# Designing an antibody Fv against Hfq

This site on Hfq, an RNA-binding protein from Bacillus, poses a problem of mixed chemistry. Exposed leucines and tyrosines lie among acidic side chains, near a stretch rich in arginine and asparagine. A binder has to cover the nonpolar surface without leaving buried polar groups unpaired.

Target sequence: MEETKLKVLQKERNRNRNRNRNTVSLQEKLLQEAMQEKKNVTLILLKGFHIKGTIQGYDLYSILIEAEGKQQLVYKHAISTIRF

Starting Fv: VH: QVQLVQSGAEVKKPGASVKVSCKASGYTFKDYHMSWVRQAPGQGIEWMGWILPLVDHTNYAQKVQGRVTMTTDRSTSTAYMDLRSLRSDDTAVYYCARGRRMVFADGGEGHPFDVWGQGTTVTVSS VL: DVVMTQSPLSLPVTLGQPASISCRSSQSLLHEQYGNLLNWFQQRPGQSPRRLIYKVSNRASGVPDRFSGSGSGTDFTLKISRVEAEDVGFYYCMQSLQLPLTFGGGTKVEIK

Co-folded model of the target and the binder:
Amino acid sequence: MEETKLKVLQKERNRNRNRNRNTVSLQEKLLQEAMQEKKNVTLILLKGFHIKGTIQGYDLYSILIEAEGKQQLVYKHAISTIRF
Amino acid sequence: QVQLVQSGAEVKKPGASVKVSCKASGYTFKDYHMSWVRQAPGQGIEWMGWILPLVDHTNYAQKVQGRVTMTTDRSTSTAYMDLRSLRSDDTAVYYCARGRRMVFADGGEGHPFDVWGQGTTVTVSS
Amino acid sequence: DVVMTQSPLSLPVTLGQPASISCRSSQSLLHEQYGNLLNWFQQRPGQSPRRLIYKVSNRASGVPDRFSGSGSGTDFTLKISRVEAEDVGFYYCMQSLQLPLTFGGGTKVEIK
């Protein structure tokens, strides 16, 4: 199951080089699923800090996360791992 | 019908400040980044930065960092751009432009700069 | 910062003939998850810019199908299949891959 997901991700990356229309990324699918299911996720930052909360929104550059009743915007380039 | 209506033209002296307003209507103001760009006479377009009204988060272009403050008033759906310590090379038409909507649980898709204000001419001369 | 270079700077065109505008970026605009993040804007004389195309080839709402975009990586093209009088003005590419958002220097399209 994990190997199959990885191959799909790699295939979508290769297709994205040649297709610029209506392609929905797997990252967007995972973020959307986490929001809709109200999952507690963990953002592991490049500096090693963890933010545990619920994803409230996102855009190309950032994730809006609510932790301990406060919303904050975290830039994706500061994130090493999203643990769903 | 989505609209962005900006404040009128301004004439300023070097060292002064200018505050341009951008009133939005026809959409959920807090959910979209609002960008500010400028276009000097006979020149291209330069991005100055943006604000997300939902959380008042700003990101400024390096060239104007330290001189610009972007704010919003969610009760009036109005964005403001305050540029201080004006110089002659700040002479430009300043635009607000609606950025990408944040993607929330209800979905939605946005792409940058689908709606622009009419522009505000700021002239800086001694 | 990503530098965007357009050519030509000025493009005189005969009505009804095609026009082609090139945009080159200093680095690839391909996002491994979102595709190439290249946009095109039109600015008619005395008007605000309007969006024509996003993500290389997707026409914005209300944009005629004579406008098309293509390209990948660092090389992109806007084409107008048959230029009309209303197409006079400036055209700008813009990358939205990373901040700061950066525009090309513009191409003036005019009827000769």
């Amino acid at each position: 199951m994990e190997e199959t997901k990885l191959k799909v991700l790699q295939k979508e990356r290769n297709r994205n080089r040649n297709r610029n229309r209506n392609t929905v990324s797997l990252q967007e699918k995972l973020l959307q699923e986490a929001m809709q299911e109200k999952k507690n996720v963990t953002l592991i930052l490049l500096k090693g800090f963890h933010i545990k909360g619920t994803i409230q929104g996102y855009d190309l550059y950032s994730i809006l996360i609510e932790a301990e009743g406060k919303q904050q915007l975290v830039y994706k380039h500061a994130i090493s791992t999203i643990r769903f | 019908q989505v609209q962005l209506v900006q404040s009128g033209a301004e004439v300023k002296k070097p060292g002064a400040s200018v505050k341009v307003s951008c009133k939005a209507s026809g959409y959920t103001f807090k959910d979209y980044h609002m960008s500010w760009v400028r276009q000097a006479p006979g020149q291209g377009i330069e991005w100055m930065g943006w604000i997300l009204p939902l959380v008042d988060h700003t990101n400024y272009a390096q060239k104007v960092q330290g001189r610009v403050t972007m704010t919003t008033d969610r009760s009036t759906s109005t964005a403001y751009m305050d540029l201080r310590s004006l110089r002659s090379d700040d002479t430009a038409v300043y635009y607000c432009a609606r950025g990408r909507r944040m993607v929330f649980a209800d979905g939605g898709e946005g792409h940058p700069f689908d709606v622009w204000g009419q522009g505000t001419t700021v002239t800086v001369s001694s | 910062d990503v530098v965007m270079t357009q050519s030509p700077l000025s493009l005189p065109v005969t009505l009804g003939q095609p026009a082609s505008i090139s945009c080159r970026s200093s680095q690839s605009l391909l996002h491994e998850q979102y595709g190439n993040l290249l946009n095109w804007f039109q600015q008619r004389p005395g008007q605000s810019p309007r969006r024509l195309i996003y993500k290389v080839s997707n026409r914005a709402s209300g944009v005629p199908d004579r406008f098309s975009g293509s390209g990948s990586g660092t090389d992109f093209t806007l084409k107008i299949s048959r230029v009309e009088a209303e197409d006079v003005g400036f055209y700008y590419c813009m990358q939205s891959l990373q901040l700061p958002l950066t525009f090309g220097g513009g191409t003036k399209v005019e009827i000769k």

All structures and effects on binding described here are computed, and none has been tested experimentally. Numbering is sequential along each chain. Binder residues are marked VH or VL, and unmarked residues belong to Hfq. Each step modifies the reference, the best design so far, and is compared with it.

## Step 1: VH Leu52→Ser / VL Leu30→Trp / VL Leu99→Ser

These changes come out far behind the starting design in the prediction. VH Leu52 originally rests against Leu73 and VL Leu99 against Tyr61, while VL Leu30 has no stable partner. The variant cannot be placed reliably, but the small, polar serines plausibly give up both hydrophobic contacts.

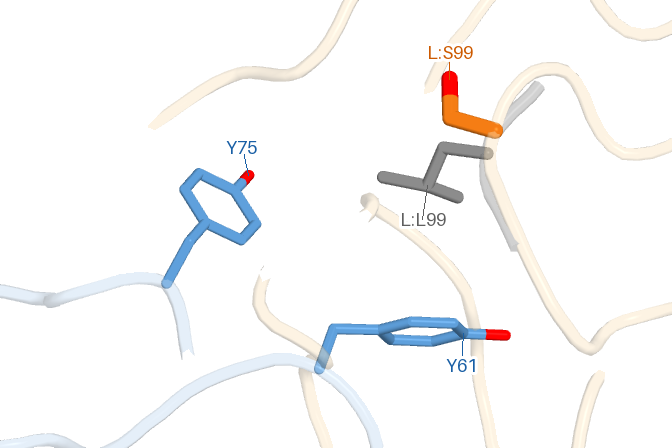
VL Leu99→Ser near Tyr61 and Tyr75, overlaid on the earlier pose, with the old side chain gray, the new one orange and target residues blue. Throughout, dashed lines are the polar contacts of just the one model drawn; a bond that most other predictions lack is treated as absent in the text.

## Step 2: VH Phe104→Lys / VH Gly107→Glu

Predicted affinity decreases. In the reference, VH Phe104 makes a backbone hydrogen bond to Gln32, which VH Gly107 only grazes. Adding charges and removing a flexible glycine may disturb CDR-H3, though there is no dependable pose to confirm it.

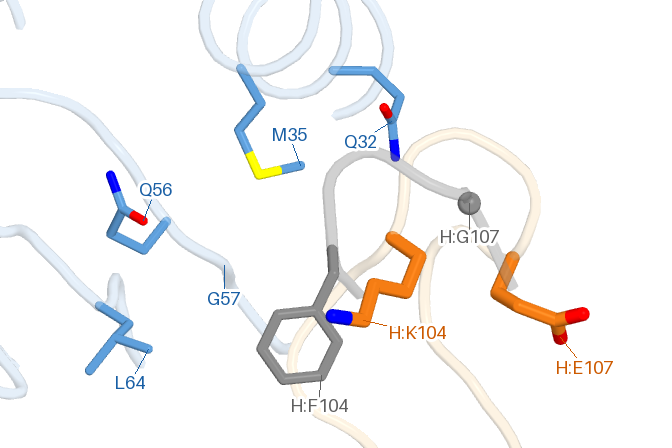
VH Phe104→Lys / VH Gly107→Glu overlaid on the earlier pose, near Gln32, Met35 and Gly57.

## Step 3: VL Gly35→Gln / VL Ser96→Val

The pair is level with the reference by the score and is not kept. VL position 35 still lacks a stable contact, and VL position 96 retains its backbone hydrogen bond to Tyr61, which evidently does not need serine's hydroxyl.

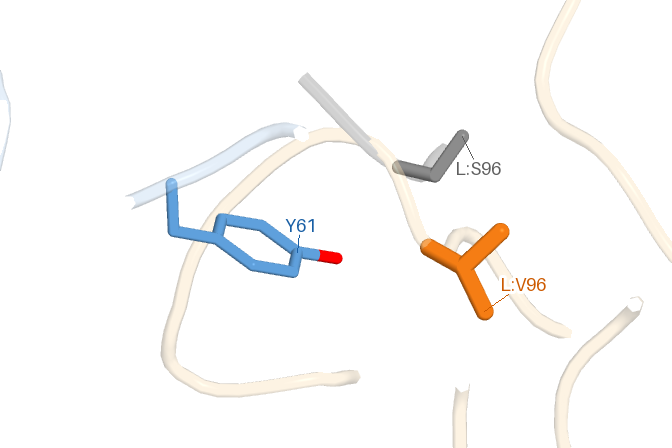
VL Ser96→Val beside Tyr61.

## Step 4: VH Met102→Asn / VL Tyr34→Asn

Predicted affinity decreases sharply. VH Met102 had lain against Tyr58 and Asp59, and VL Tyr34 against Glu28 and Leu60. Short, polar asparagines probably cover these surfaces poorly, but the new pose is uncertain and neither change can be blamed alone.

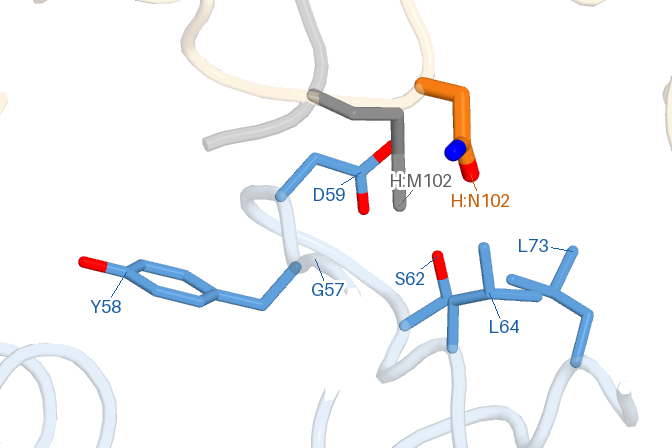
VH Met102→Asn among Gly57, Tyr58, Asp59 and Leu64.

## Step 5: VH Leu52→Trp / VL Gln33→Trp

By the score, this variant is far inferior. The original residues meet Leu73 (VH Leu52) and Ser25 and Gln27 (VL Gln33). Bulky indole rings may not fit one or both sites, although modeling yields no trustworthy placement.

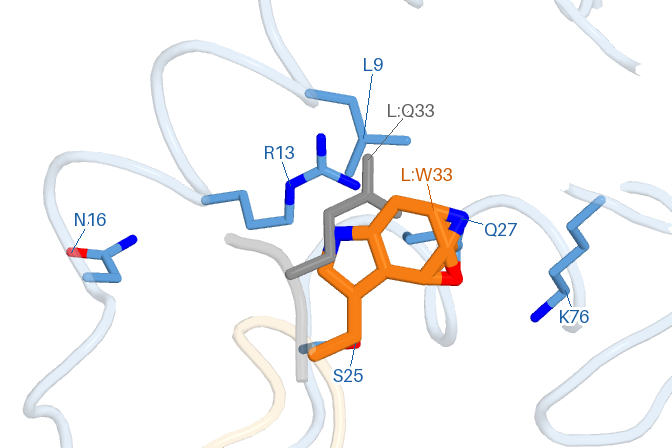
VL Gln33→Trp near Arg13, Ser25 and Gln27.

## Step 6: VH Ala105→Pro / VL Ser96→Glu

The pair comes out ahead in the prediction and becomes the reference. Where alanine only brushed the target helix, VH Pro105 sits against Met35 and makes a backbone hydrogen bond to Gln36. VL Glu96 keeps the bond to Tyr61 and reaches Leu60, while VH Met102 gains Leu73. Proline may stiffen CDR-H3 while offering methionine a nonpolar ring, but either change could supply the gain.

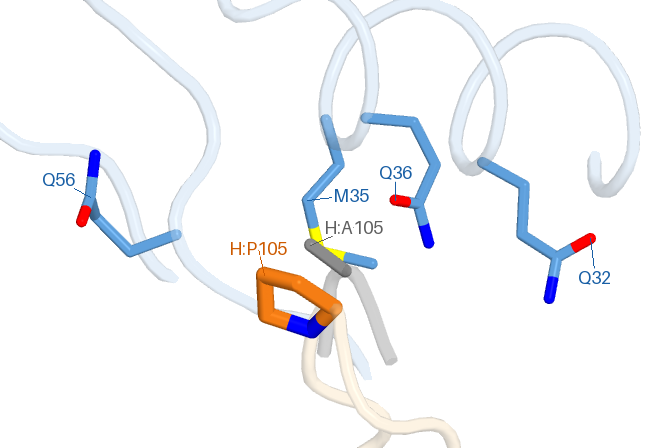
VH Ala105→Pro beside Gln32, Met35 and Gln36.

## Step 7: VH Val103→Met / VL Leu99→Phe

Predicted affinity hardly moves, so the reference stands. Both larger residues repeat existing contacts: VH Met103 packs and pairs backbones with Tyr58, and VL Phe99 lies against Tyr61. Added CDR-H3 packing at Gly57 and Leu64 may be offset by VH Glu109 approaching the like-charged Glu28 and VH Asn59 losing its hydrogen bond to Tyr75.

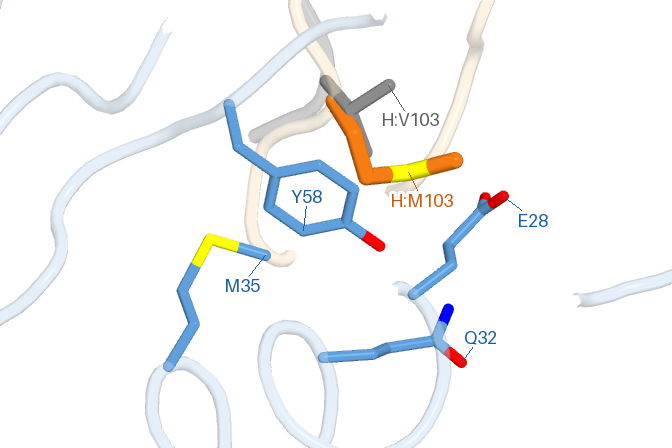
VH Val103→Met near Glu28, Gln32, Met35 and Tyr58.

## Step 8: VH Val103→Ala / VL Asn36→Tyr

This combination falls behind in the prediction. VH Ala103 preserves both the packing and the backbone bond with Tyr58, whereas VL Tyr36 loses asparagine's hydrogen bonds to Asn20 and finds no replacement. The lost polar pairing is the likelier cause.

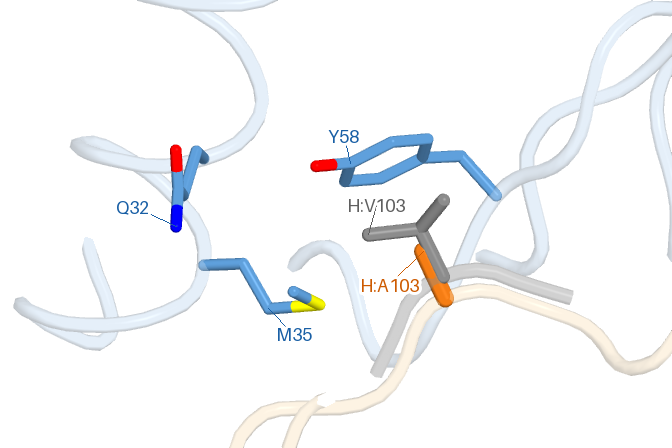
VH Val103→Ala near Gln32, Met35 and Tyr58.

## Step 9: VH Leu54→His / VL Tyr34→Lys

Predicted affinity increases, and both changes are carried forward. VH Leu54 scarcely reached Leu64 and Gln71, but histidine's polar ring hydrogen-bonds to Gln71. VL Lys34 maintains contact with Leu60, presumably through its methylene chain, and its charge may suit the acidic surroundings. VH Met102 also gains Gly57 and Leu64. The two changes' contributions cannot be separated.

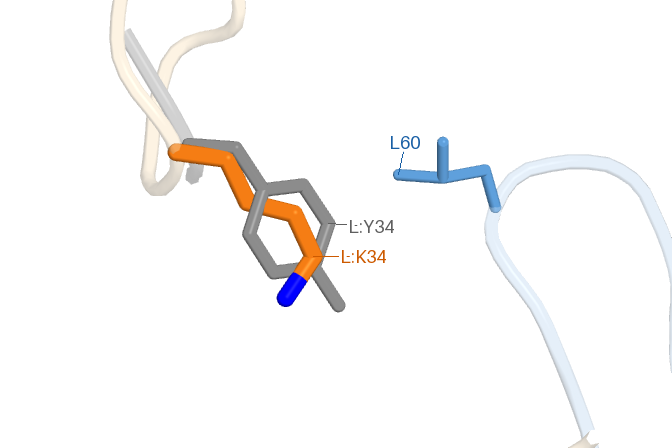
VL Tyr34→Lys beside Leu60, with the old binder overlaid on the new pose.

## Step 10: VH Arg100→Leu / VH Val103→Ala

The result is far inferior by the score. VH Leu100 covers Asp59, Leu60 and Tyr61, where arginine only skimmed Leu60, and VH Ala103 still holds Tyr58. However, the binder shifts, losing the hydrogen bonds from VH His57 to Tyr75 and VH Pro105 to Gln36. Better local packing seems to cost the wider fit.

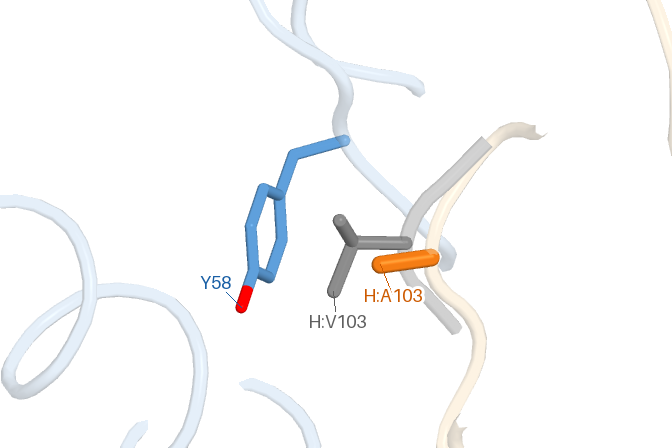
VH Val103→Ala beside Tyr58, with the old binder overlaid on the new pose.

## Step 11: VL Gln33→Glu / VL Leu97→Trp

The prediction is essentially unchanged, and neither change is retained. VL Glu33 adds a hydrogen bond to Ser25, VL Trp97 remains as marginal to Tyr61 as leucine was, and VL His31 loses Leu60. The new bond may gain little in competition with water.

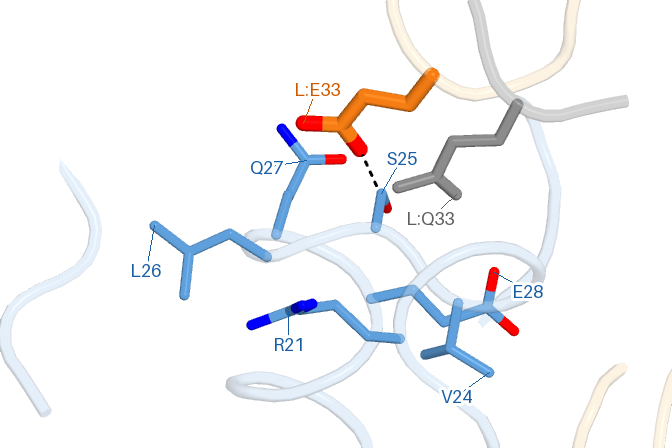
VL Gln33→Glu near Ser25, Gln27 and Glu28.

## Step 12: VH Arg100→Leu / VH Val103→Ala / VH Pro112→Gly

This trio is superior by the score and becomes the reference. VH Leu100 again covers Asp59, Leu60 and Tyr61, and VH Ala103 keeps Tyr58. Now VH Glu109 also settles against Asp59 and Leu60, hydrogen-bonding to the latter's backbone.

Only VH Pro112→Gly distinguishes this variant from step 10, so it accounts for the reversal, although neither residue there has a stable target contact. Glycine probably frees CDR-H3 to accommodate the leucine without displacing the binder.

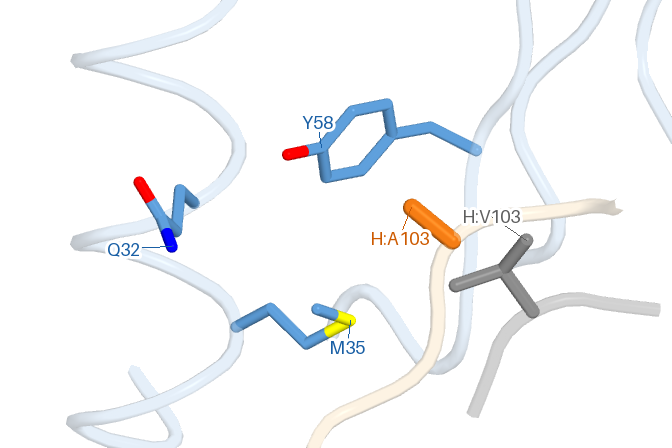
VH Val103→Ala with Gln32, Met35 and Tyr58.

## Step 13: VH Ala103→Tyr / VL Leu101→Phe

Predicted affinity decreases steeply. VH Tyr103 keeps Tyr58 and adds Gln32 and Met35, while VL Phe101 firms up a marginal contact with Tyr61. Yet VH Pro105 loses its bond to Gln36, and VH Glu109 loses its Asp59 contact and its bond to Leu60. The added bulk may push CDR-H3 out of position.

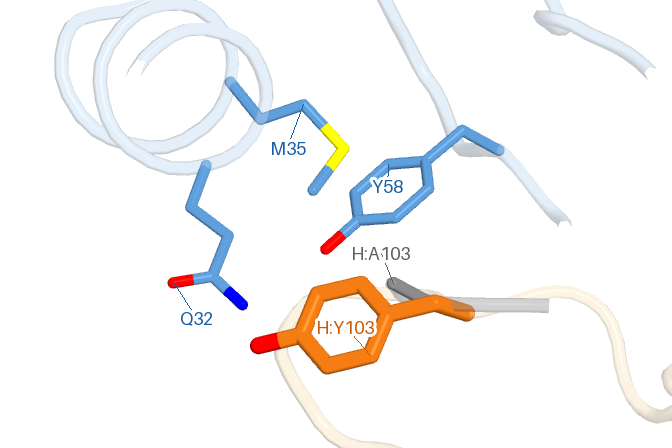
VH Ala103→Tyr among Gln32, Met35 and Tyr58.

## Step 14: VL Leu30→Asp / VL Glu96→Ser / VL Gln98→Thr

The variant roughly ties in the prediction and is set aside. VL Asp30 forms salt bridges with Arg17 and Arg21 where leucine had no partner, perhaps repaying only the cost of shedding water. VL Ser96 keeps the backbone bond to Tyr61, and VL position 98 stays peripheral. Glutamate at VL position 96 appears dispensable, unless the salt bridges mask its loss.

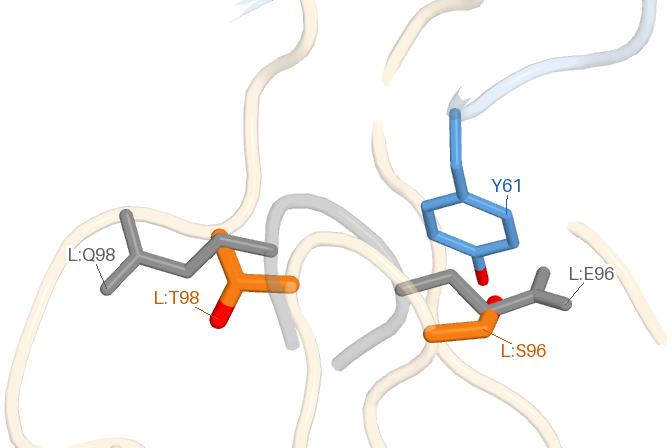
VL Glu96→Ser / VL Gln98→Thr beside Tyr61.

## Step 15: VH His33→Phe / VL Gln33→Ala

These changes come out far behind in the prediction. VH Phe33 touches Asp59 and Leu73 but cannot replace histidine's hydrogen bond to Asp59, and VL Ala33 nearly loses Ser25. Covering a carboxylate while removing its partner is a plausible penalty, though both changes may contribute.

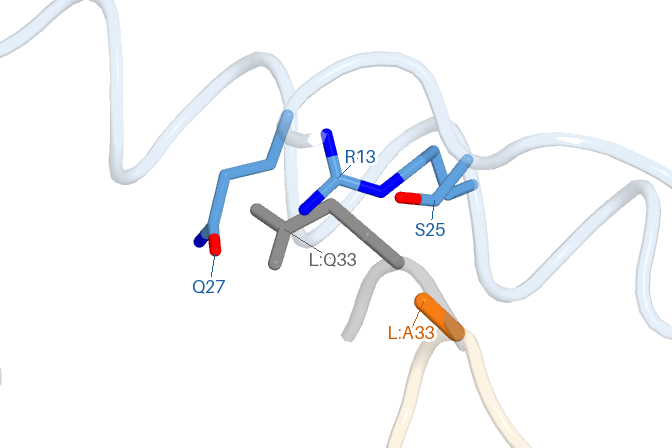
VL Gln33→Ala near Arg13, Ser25 and Gln27.

## Step 16: VH Pro105→Arg / VL Gly35→Asp

By the score, the pair is greatly inferior. VH Arg105 makes backbone hydrogen bonds to Gln32 and Gln36, but gives up Met35 and brings positive charge near Lys38. VL position 35 trades a glancing contact with Arg19 for one with Thr23. The binder moves, and VH Glu109 loses Asp59 and Leu60. Repulsion and altered loop flexibility could both be responsible.

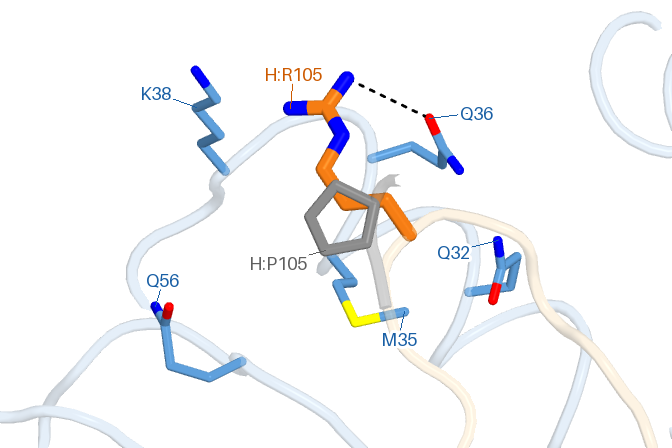
VH Pro105→Arg near Gln32, Met35, Gln36 and Lys38.

## The resulting design

The best design is that of step 12, far ahead of the start in the prediction, with moderate confidence in its modeled interface. It carries VH Leu54→His / VH Arg100→Leu / VH Val103→Ala / VH Ala105→Pro / VH Pro112→Gly / VL Tyr34→Lys / VL Ser96→Glu.

Final Fv: VH: QVQLVQSGAEVKKPGASVKVSCKASGYTFKDYHMSWVRQAPGQGIEWMGWILPHVDHTNYAQKVQGRVTMTTDRSTSTAYMDLRSLRSDDTAVYYCARGLRMAFPDGGEGHGFDVWGQGTTVTVSS VL: DVVMTQSPLSLPVTLGQPASISCRSSQSLLHEQKGNLLNWFQQRPGQSPRRLIYKVSNRASGVPDRFSGSGSGTDFTLKISRVEAEDVGFYYCMQELQLPLTFGGGTKVEIK

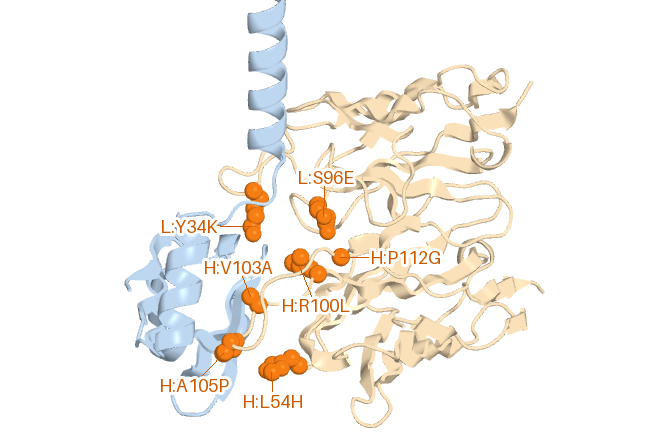
The final complex, with Hfq pale blue, the binder pale orange and side chains that differ from the start as orange spheres.

## What this target wants

The predictions favor nonpolar cover across Gly57 to Tyr61. The aliphatic VH Leu100 and VH Met102 supply it centrally, with VL Leu37 on Leu60 and VH Trp50 and VL Leu99 on Tyr61. VH position 103 pairs with Tyr58 through its backbone, so alanine can suffice. Proline at VH position 105 suits Met35, while the design containing VH Leu100 is favored only with glycine at VH position 112.

Around this core, the favored models keep polar partners: VH His33 for Asp59, VH His57 and VH Asn59 for Tyr75, and VL Asn36 for Asn20. In the final model, VL Lys34 also forms a salt bridge with Glu28.

Although the changes were tested in groups, the predictions argue against small polar replacements at hydrophobic contacts, aromatics that remove hydrogen bonds, and positive charge near Lys38. Extra contacts bring no predicted benefit when they come with the loss of existing hydrogen bonds.